Substitutions in a minibinder against a cupin domain protein

The target is a cupin domain protein from Gammaproteobacteria.

Target sequence: MRAALLAAISLCLLSPLSHAENPLPPAHIASPEHYQVLLENAQVLVLKMVLKPGEADRPHRHGNETVYFQQGGQLTIQEDGGQTIVADVPDGHVMWHGAWQHQVRNSGDREVVAIIVEEKALRDVKRFP

Starting binder sequence: GGKDFKFSFSDIDDNEVEIDVYVPKEKREEGEKLSKDFRAAIEENPNYEVEVEPEDDPESDDITYRFTLRFKEQQ

Co-folded model of the target and the binder:
């Protein structure tokens, strides 16, 4: 049995495996009333987001995402642990964003409808940094 | 505008999805812009390969833009 050797190797990596990060849930789990799953396989999650004027979702995470706004509007986006962004999004807008965590409010007077194609969040399998 | 476009999604296998966007022929210019923008946005993700094939069936009222999104293995 080589358990002691494995423990020594882990110590030499200089990165403590201390606490599991508590990631926010995916959008459709956090706010099932605002996000509908259109397709999901091992790698890709496709969502439809609908936010009526004044509605806000709950804090959630996305993998790397491409977003198509079928209907735009004004969104106020609170990045988790970061800044608040106010975006005026035109109809038909397409954007890409790397993986992030946030909360979104429809701060305008129009319903916002988006199609989101995101990489499913792979477990962060860091090779000990 | 883009709200009139219908999307259809097909799970081809564990690493490949097909996304069909149906655009009325009278909105061809808007469809071409969407096709370019959607492809470009998907290509920002280094984990994907994407191809787009327009299908202009004379018996349909729509142009279909078929995106084939392939997830790179080991990503």
């Amino acid at each position: 049995m080589r358990a002691a050797l494995l423990a020594a190797i882990s110590l030499c990596l200089l990165s403590p495996l201390s606490h599991a990060e508590n990631p926010l849930p995916p959008a459709h789990i956090a706010s099932p009333e605002h996000y509908q799953v259109l397709l999901e396989n091992a790698q890709v999650l496709v969502l439809k987001m609908v936010l009526k004027p004044g509605e806000a979702d709950r804090p959630h995470r996305h993998g790397n995402e491409t977003v198509y706004f079928q209907q735009g509007g004004q969104l106020t986006i609170q990045e988790d642990g970061g800044q608040t962004i106010v975006a005026d999004v035109p109809d038909g807008h397409v954007m890409w964003h790397g993986a992030w965590q946030h909360q979104v409010r429809n701060s305008g007077d129009r319903e916002v409808v988006a199609i989101i194609v995101e990489e499913k969040a792979l477990r962060d399998v860091k090779r000990f940094p | 505008g883009g709200k009139d476009f219908k999307f259809s999604f097909s799970d081809i296998d564990d690493n490949e999805v097909e996304i069909d966007v149906y655009v009325p022929k009278e909105k061809r210019e808007e469809g071409e812009k969407l096709s370019k923008d959607f492809r470009a946005a998907i290509e920002e993700n280094p984990n994907y390969e994407v191809e787009v094939e327009p299908e202009d069936d004379p018996e349909s009222d729509d142009i279909t833009y078929r995106f084939t999104l392939r997830f790179k293995e080991q990503q």

All structures and effects on binding described here are computed predictions, not measurements.

The first design makes F38Y and E44Q in the starting binder, and the predicted effect is stronger binding. Both positions lie in the binder's helix. Phe38 rests against the target's Thr66 and Tyr68, whereas the more polar Tyr38 keeps only Thr66. Binder Gln44 lies against target Trp96 as the glutamate did, but without the charge. These contacts do not reveal which substitution helps. Both are kept in the template, the best design so far and the basis for the next.

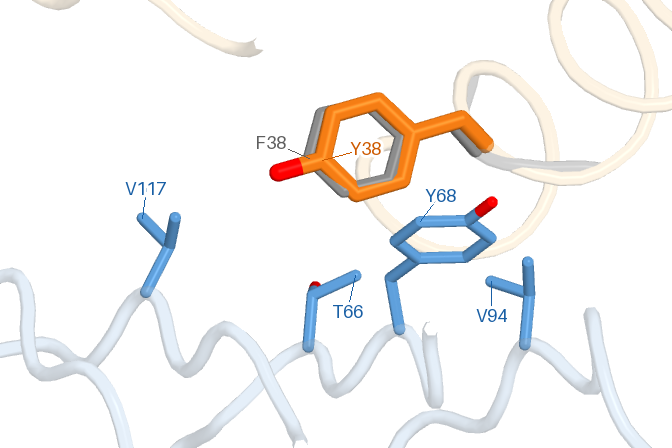
F38Y near target Thr66, Tyr68 and Val94, with the old side chain in gray, the new one in orange and target residues in blue. These views use one predicted model apiece and draw its polar contacts as dashes; the description keeps to bonds found in a majority of the models.

K3I and L34F modify the template next, and its predicted affinity holds steady. In the binder's helix, Phe34 retains leucine's contact with target Tyr68 and also reaches Val94. In a binder loop, Lys3 rests on target Gln70, while Ile3 only grazes that residue and Tyr68. A gain may offset a loss, or neither may matter much. The template is unchanged.

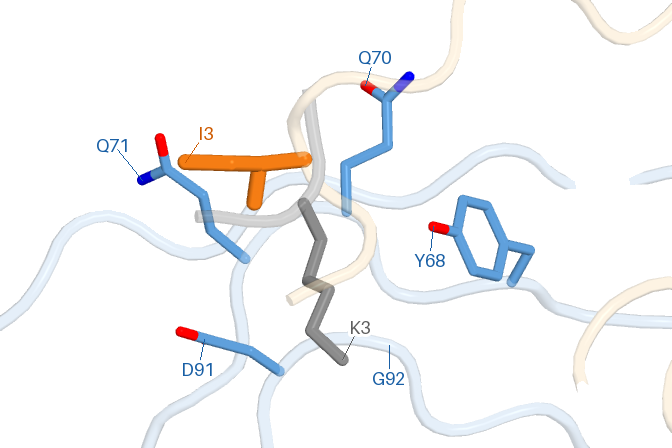
K3I beside target Tyr68, Gln70 and Gln71.

The design with K3R and F7S is classed as strongly affinity-reducing in the prediction. Binder Arg3 makes a backbone hydrogen bond with target Tyr68 and lies against Asp91. In the binder's first strand, however, the Phe7 ring that sits on target Tyr68 gives way to a small, polar serine that hardly reaches it. Losing this aromatic packing is the likeliest cause, though it is not tested alone. Neither substitution is kept.

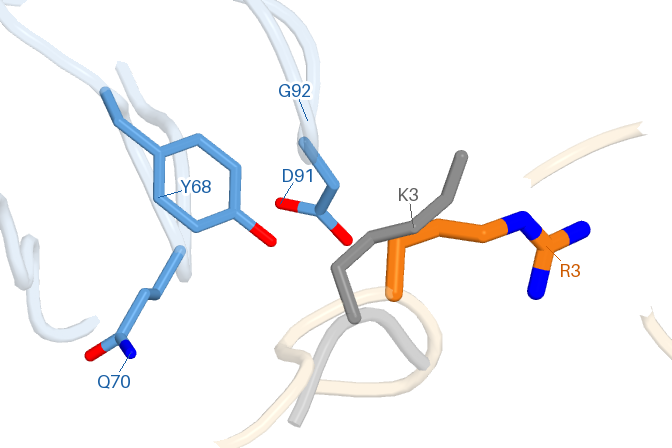
K3R beside target Tyr68, Gln70 and Asp91.

When S10M and N47E enter the template, predicted binding declines. Binder position 10, in the first strand, only brushes target Leu39 with either side chain. Binder Asn47, in the loop after the helix, packs against target Glu119 and hydrogen-bonds to it, whereas Glu47 brings one negative charge close to another. Trading a hydrogen bond for repulsion plausibly explains the decline, and the pair is dropped.

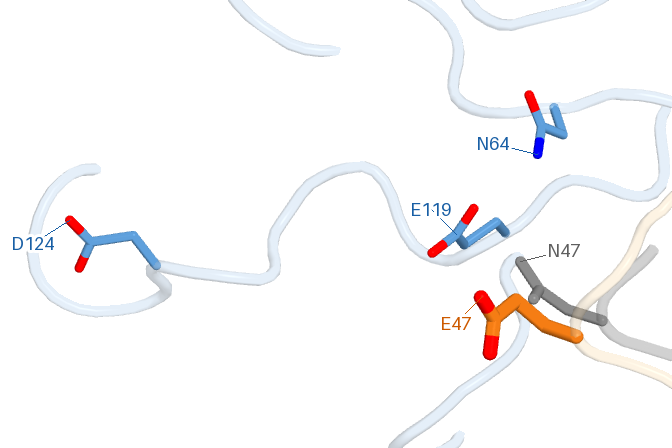
N47E with target Asn64, Glu119 and Asp124.

For L34F with N45S, the takeaway is that modelled binding improves. Binder Phe34 again spans target Tyr68 and Val94, and binder Tyr38 now reaches Val94 too. In the loop after the helix, Ser45 exchanges asparagine's packing on target Trp96 for a hydrogen bond to target Glu119, whose carboxylate suits a hydroxyl donor. Since L34F brought no gain alongside K3I, the serine may matter more, but neither design isolates it. Both substitutions join the template.

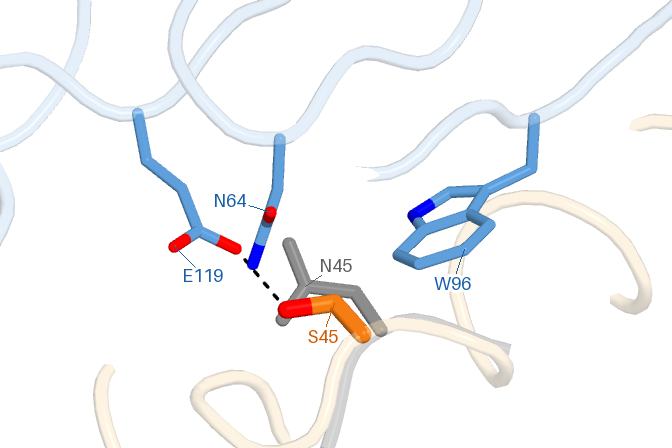
N45S with target Asn64, Trp96 and Glu119.

After K3S and F9V, computed binding deteriorates. Phe9, in the binder's first strand, covers a hydrophobic patch formed by target Leu38, Leu39, Val46 and Ile115, of which the shorter valine reaches only Leu39 and Val46. Binder Ser3 gives up lysine's contact with target Gln71, and the backbone hydrogen bonds to target Tyr68 rearrange. Poorer coverage of the patch is a reasonable explanation. The template stays.

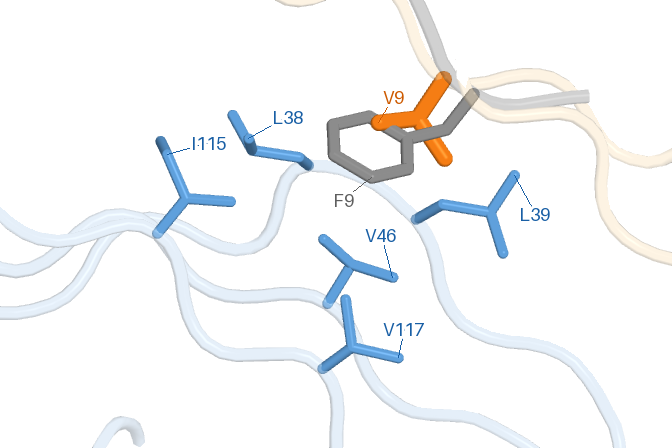
F9V among target Leu38, Leu39, Val46 and Ile115.

The expected effect of F34Y with Q44V is much weaker binding. The contacts do not explain so large a fall: binder Tyr34 still meets target Tyr68 and Val94, and binder Val44 still meets target Trp96. The added hydroxyl may be costly to bury, and valine's branched side chain generally suits a helix poorly, but both ideas are conjecture. The design is set aside.

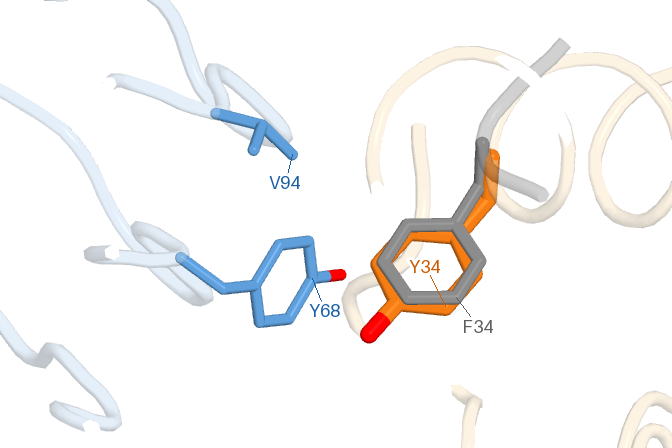
F34Y beside target Tyr68 and Val94.

Y38F alone returns a helix position to its starting residue, and predicted affinity is about level. The binder's ring stays on target Thr66 and exchanges Val94 for Tyr68, while binder Ala41 regains its contact with Thr66. The hydroxyl thus seems dispensable, which hints that E44Q mattered more in the first design, although the surrounding sequence has since changed. The template keeps Tyr38.

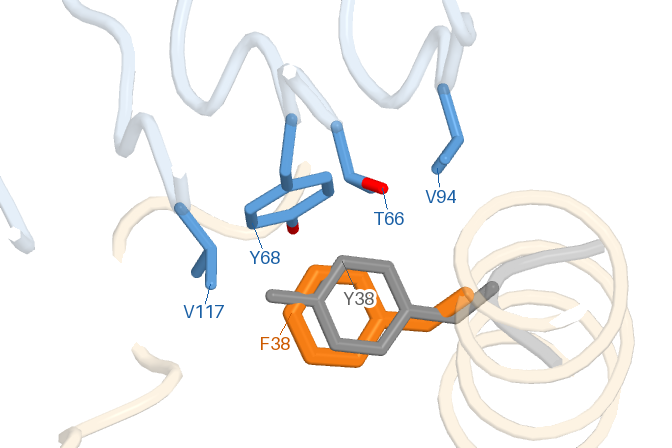
Y38F with target Thr66, Tyr68 and Val94.

The prediction classes D14E with D62T as affinity-neutral. Binder Asp14 sits in a loop at the fringe of target Asn41 and Gln43, and Glu14, with the same charge, merely skims Gln43. Position 62, in the binder's fourth strand, has no stable contact with the target before or after. Such peripheral placement fits the outcome, and neither substitution is carried forward.

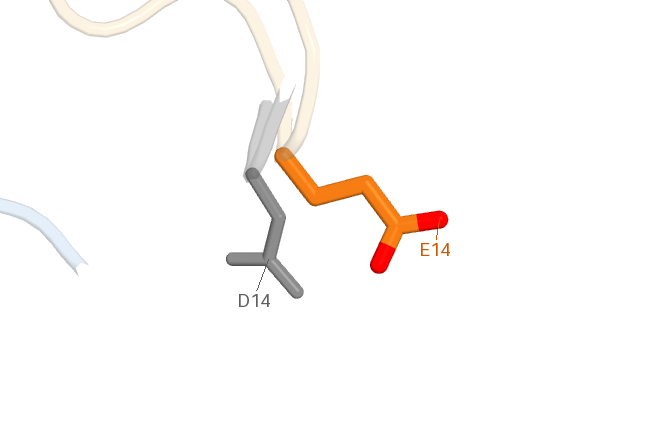
D14E in the binder, with no target residue near enough to be drawn.

When F9W is introduced, modelled binding declines. Binder Trp9 still lies on target Leu38, Leu39 and Val46 but loses Ile115, and the backbone hydrogen bond between binder Phe5 and target Gln70 disappears. The bulkier ring may fit the patch less well and disturb the neighboring backbone. Together with the valine design, this suggests that shape matters here as well as hydrophobicity. Phe9 stays.

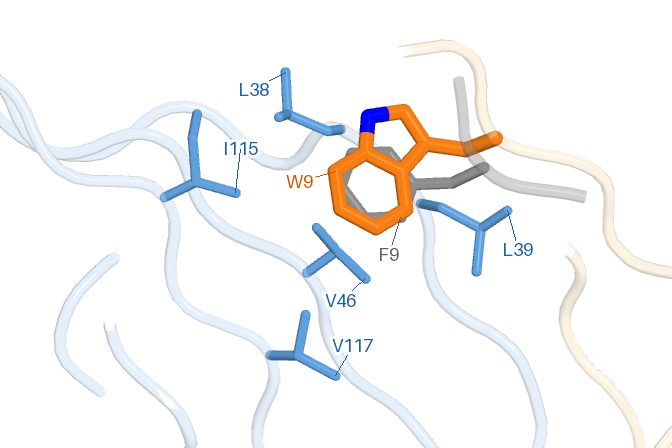
F9W among target Leu38, Leu39, Val46 and Ile115.

The takeaway for Y48H is that predicted binding holds steady. Tyr48, in the binder's third strand, leans on target Val44 and Glu119, while the smaller histidine only brushes Glu119. Those contacts apparently contribute little, a reminder that a residue can touch the target without being essential. The template retains tyrosine.

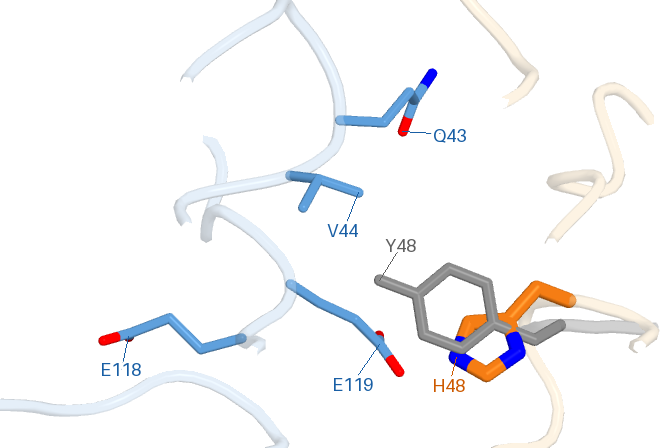
Y48H near target Gln43, Val44 and Glu119.

Following D11N and L69K, binding is predicted to deteriorate. In the binder's first strand, Asn11 preserves aspartate's hydrogen bond and packing with target Asn41. In its fourth strand, Leu69 scarcely reaches target Val117, whereas Lys69 forms a salt bridge with target Glu119. Elsewhere, despite some new contacts, binder Phe9 loses target Leu38, binder Ile42 loses target Thr66, and binder Gly2 loses its backbone hydrogen bond to target Tyr68. The salt bridge may not repay this rearrangement, though either substitution could be responsible. Both are discarded.

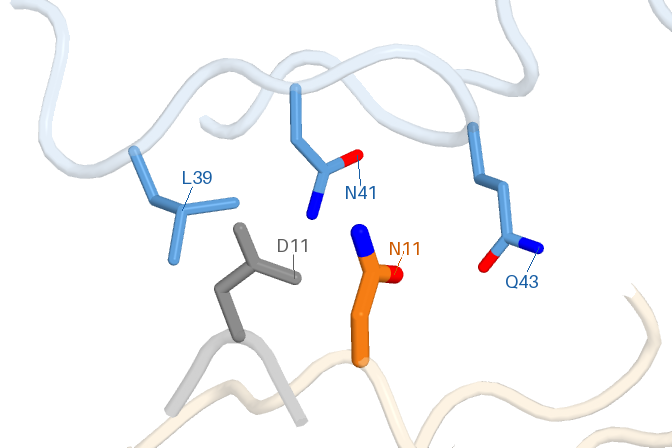
D11N beside target Leu39, Asn41 and Gln43.

I19M with E73D is expected to make binding neither stronger nor weaker. Ile19, in the binder's second strand, only grazes target Val117, and Met19 has no lasting target contact. In a binder loop, Asp73 just reaches target Lys126, where Glu73 had no steady partner. The charges are complementary, but the contact is probably too marginal to count. The template remains as it is.

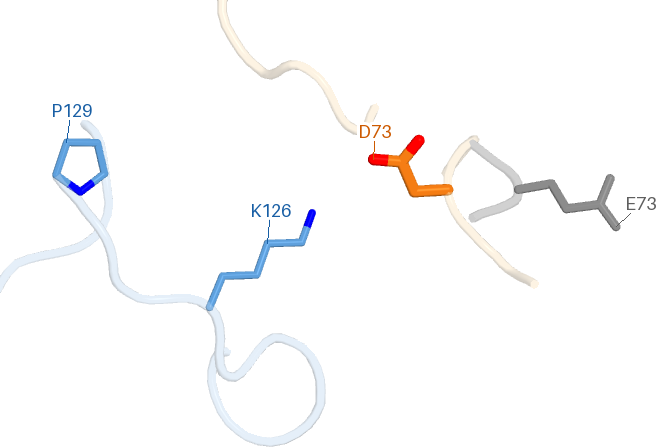
E73D near target Lys126 and Pro129.

The binder is next modified through I42L alone, and its predicted affinity rises. Both side chains sit in the helix against target Thr66, and elsewhere binder Tyr48 loses its packing on target Val44, so the contacts offer no clear reason. Leucine generally favors a helix more than isoleucine does, and its different branching may fit more comfortably here. Leu42 enters the template.

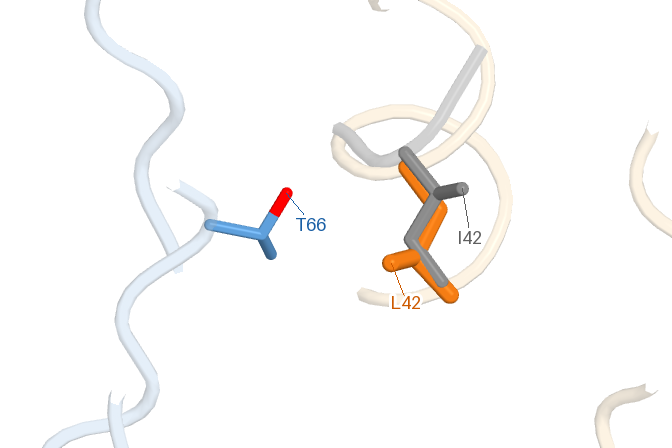
I42L beside target Thr66.

Y38F, made on this new template, is classed as neutral for predicted affinity. Once more the binder's ring keeps target Thr66 and switches from Val94 to Tyr68. Binder Ala41 gains target Thr66, while binder Phe9 loses target Ile115. Agreement across both backgrounds supports the view that either ring serves, and Tyr38 is retained.

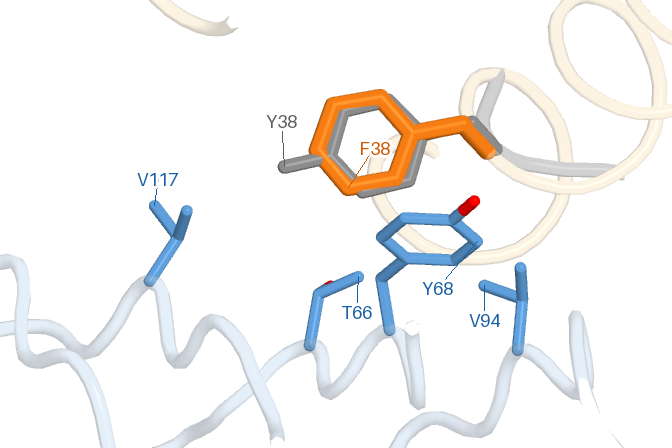
Y38F among target Thr66, Tyr68, Val94 and Val117.

When G2D and A41L are introduced, computed binding declines. Binder position 2, in a loop, has no steady target contact with either residue. In the helix, Ala41 lightly touches target Thr66, Val94, Met95 and Trp96, and Leu41 packs against them all, but binder Asp37 and Tyr38 both lose target Val94. The leucine may wedge the helix away from the surface, although an effect of replacing the flexible glycine cannot be excluded. Neither substitution is kept.

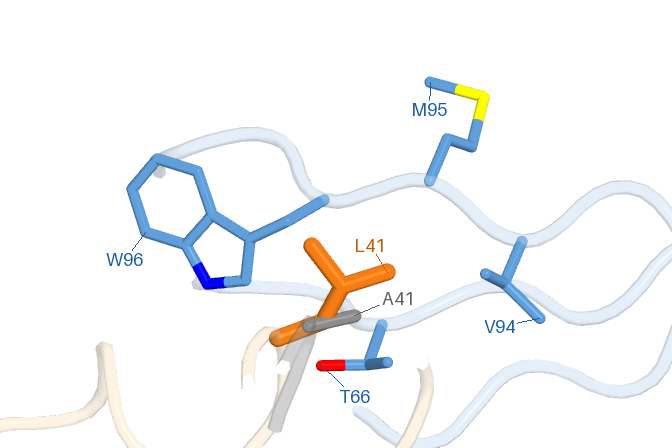
A41L with target Thr66, Val94, Met95 and Trp96.

The best design overall carries L34F, F38Y, I42L, E44Q and N45S. Its predicted binding is far better than that of the starting binder, and its interface is modelled with confidence.

Final binder sequence: GGKDFKFSFSDIDDNEVEIDVYVPKEKREEGEKFSKDYRAALEQSPNYEVEVEPEDDPESDDITYRFTLRFKEQQ

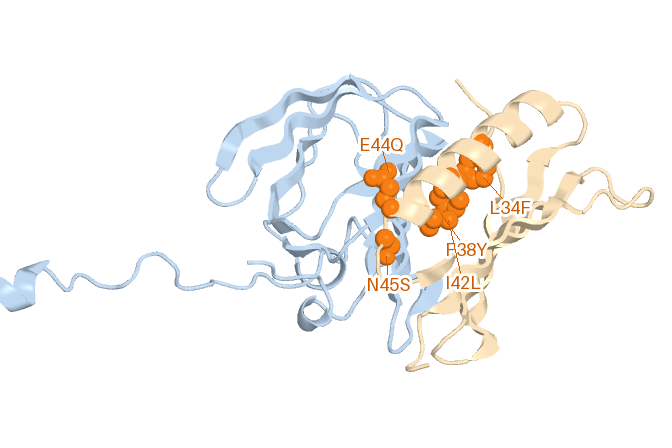
The whole final complex, with the target in pale blue, the binder in pale orange and side chains that differ from the start as orange spheres.

Against this target, the predictions favor aromatic side chains along the binder's first strand: Phe7 on target Tyr68, and Phe9 on the hydrophobic patch of target Leu38, Leu39, Val46 and Ile115. Hydrogen bonds flank them, from the backbone at binder Phe5 to target Gln70 and from binder Asp11 to target Asn41. In the binder's helix, the favored set is Phe34 on target Tyr68, tyrosine or phenylalanine at 38 and leucine at 42 on target Thr66, and Gln44 on target Trp96. In the following loop, the neutral donors Ser45 and Asn47 suit target Glu119.

The predictions disfavor tryptophan at binder position 9. On the less certain evidence of paired substitutions, they also argue against small side chains at binder positions 7 and 9, a negative charge at 47, extra bulk at 41, and the combinations F34Y with Q44V and D11N with L69K. Preserving the fit of the aromatic rings and the hydrogen bonds to target Glu119 appears more useful than simply adding contacts.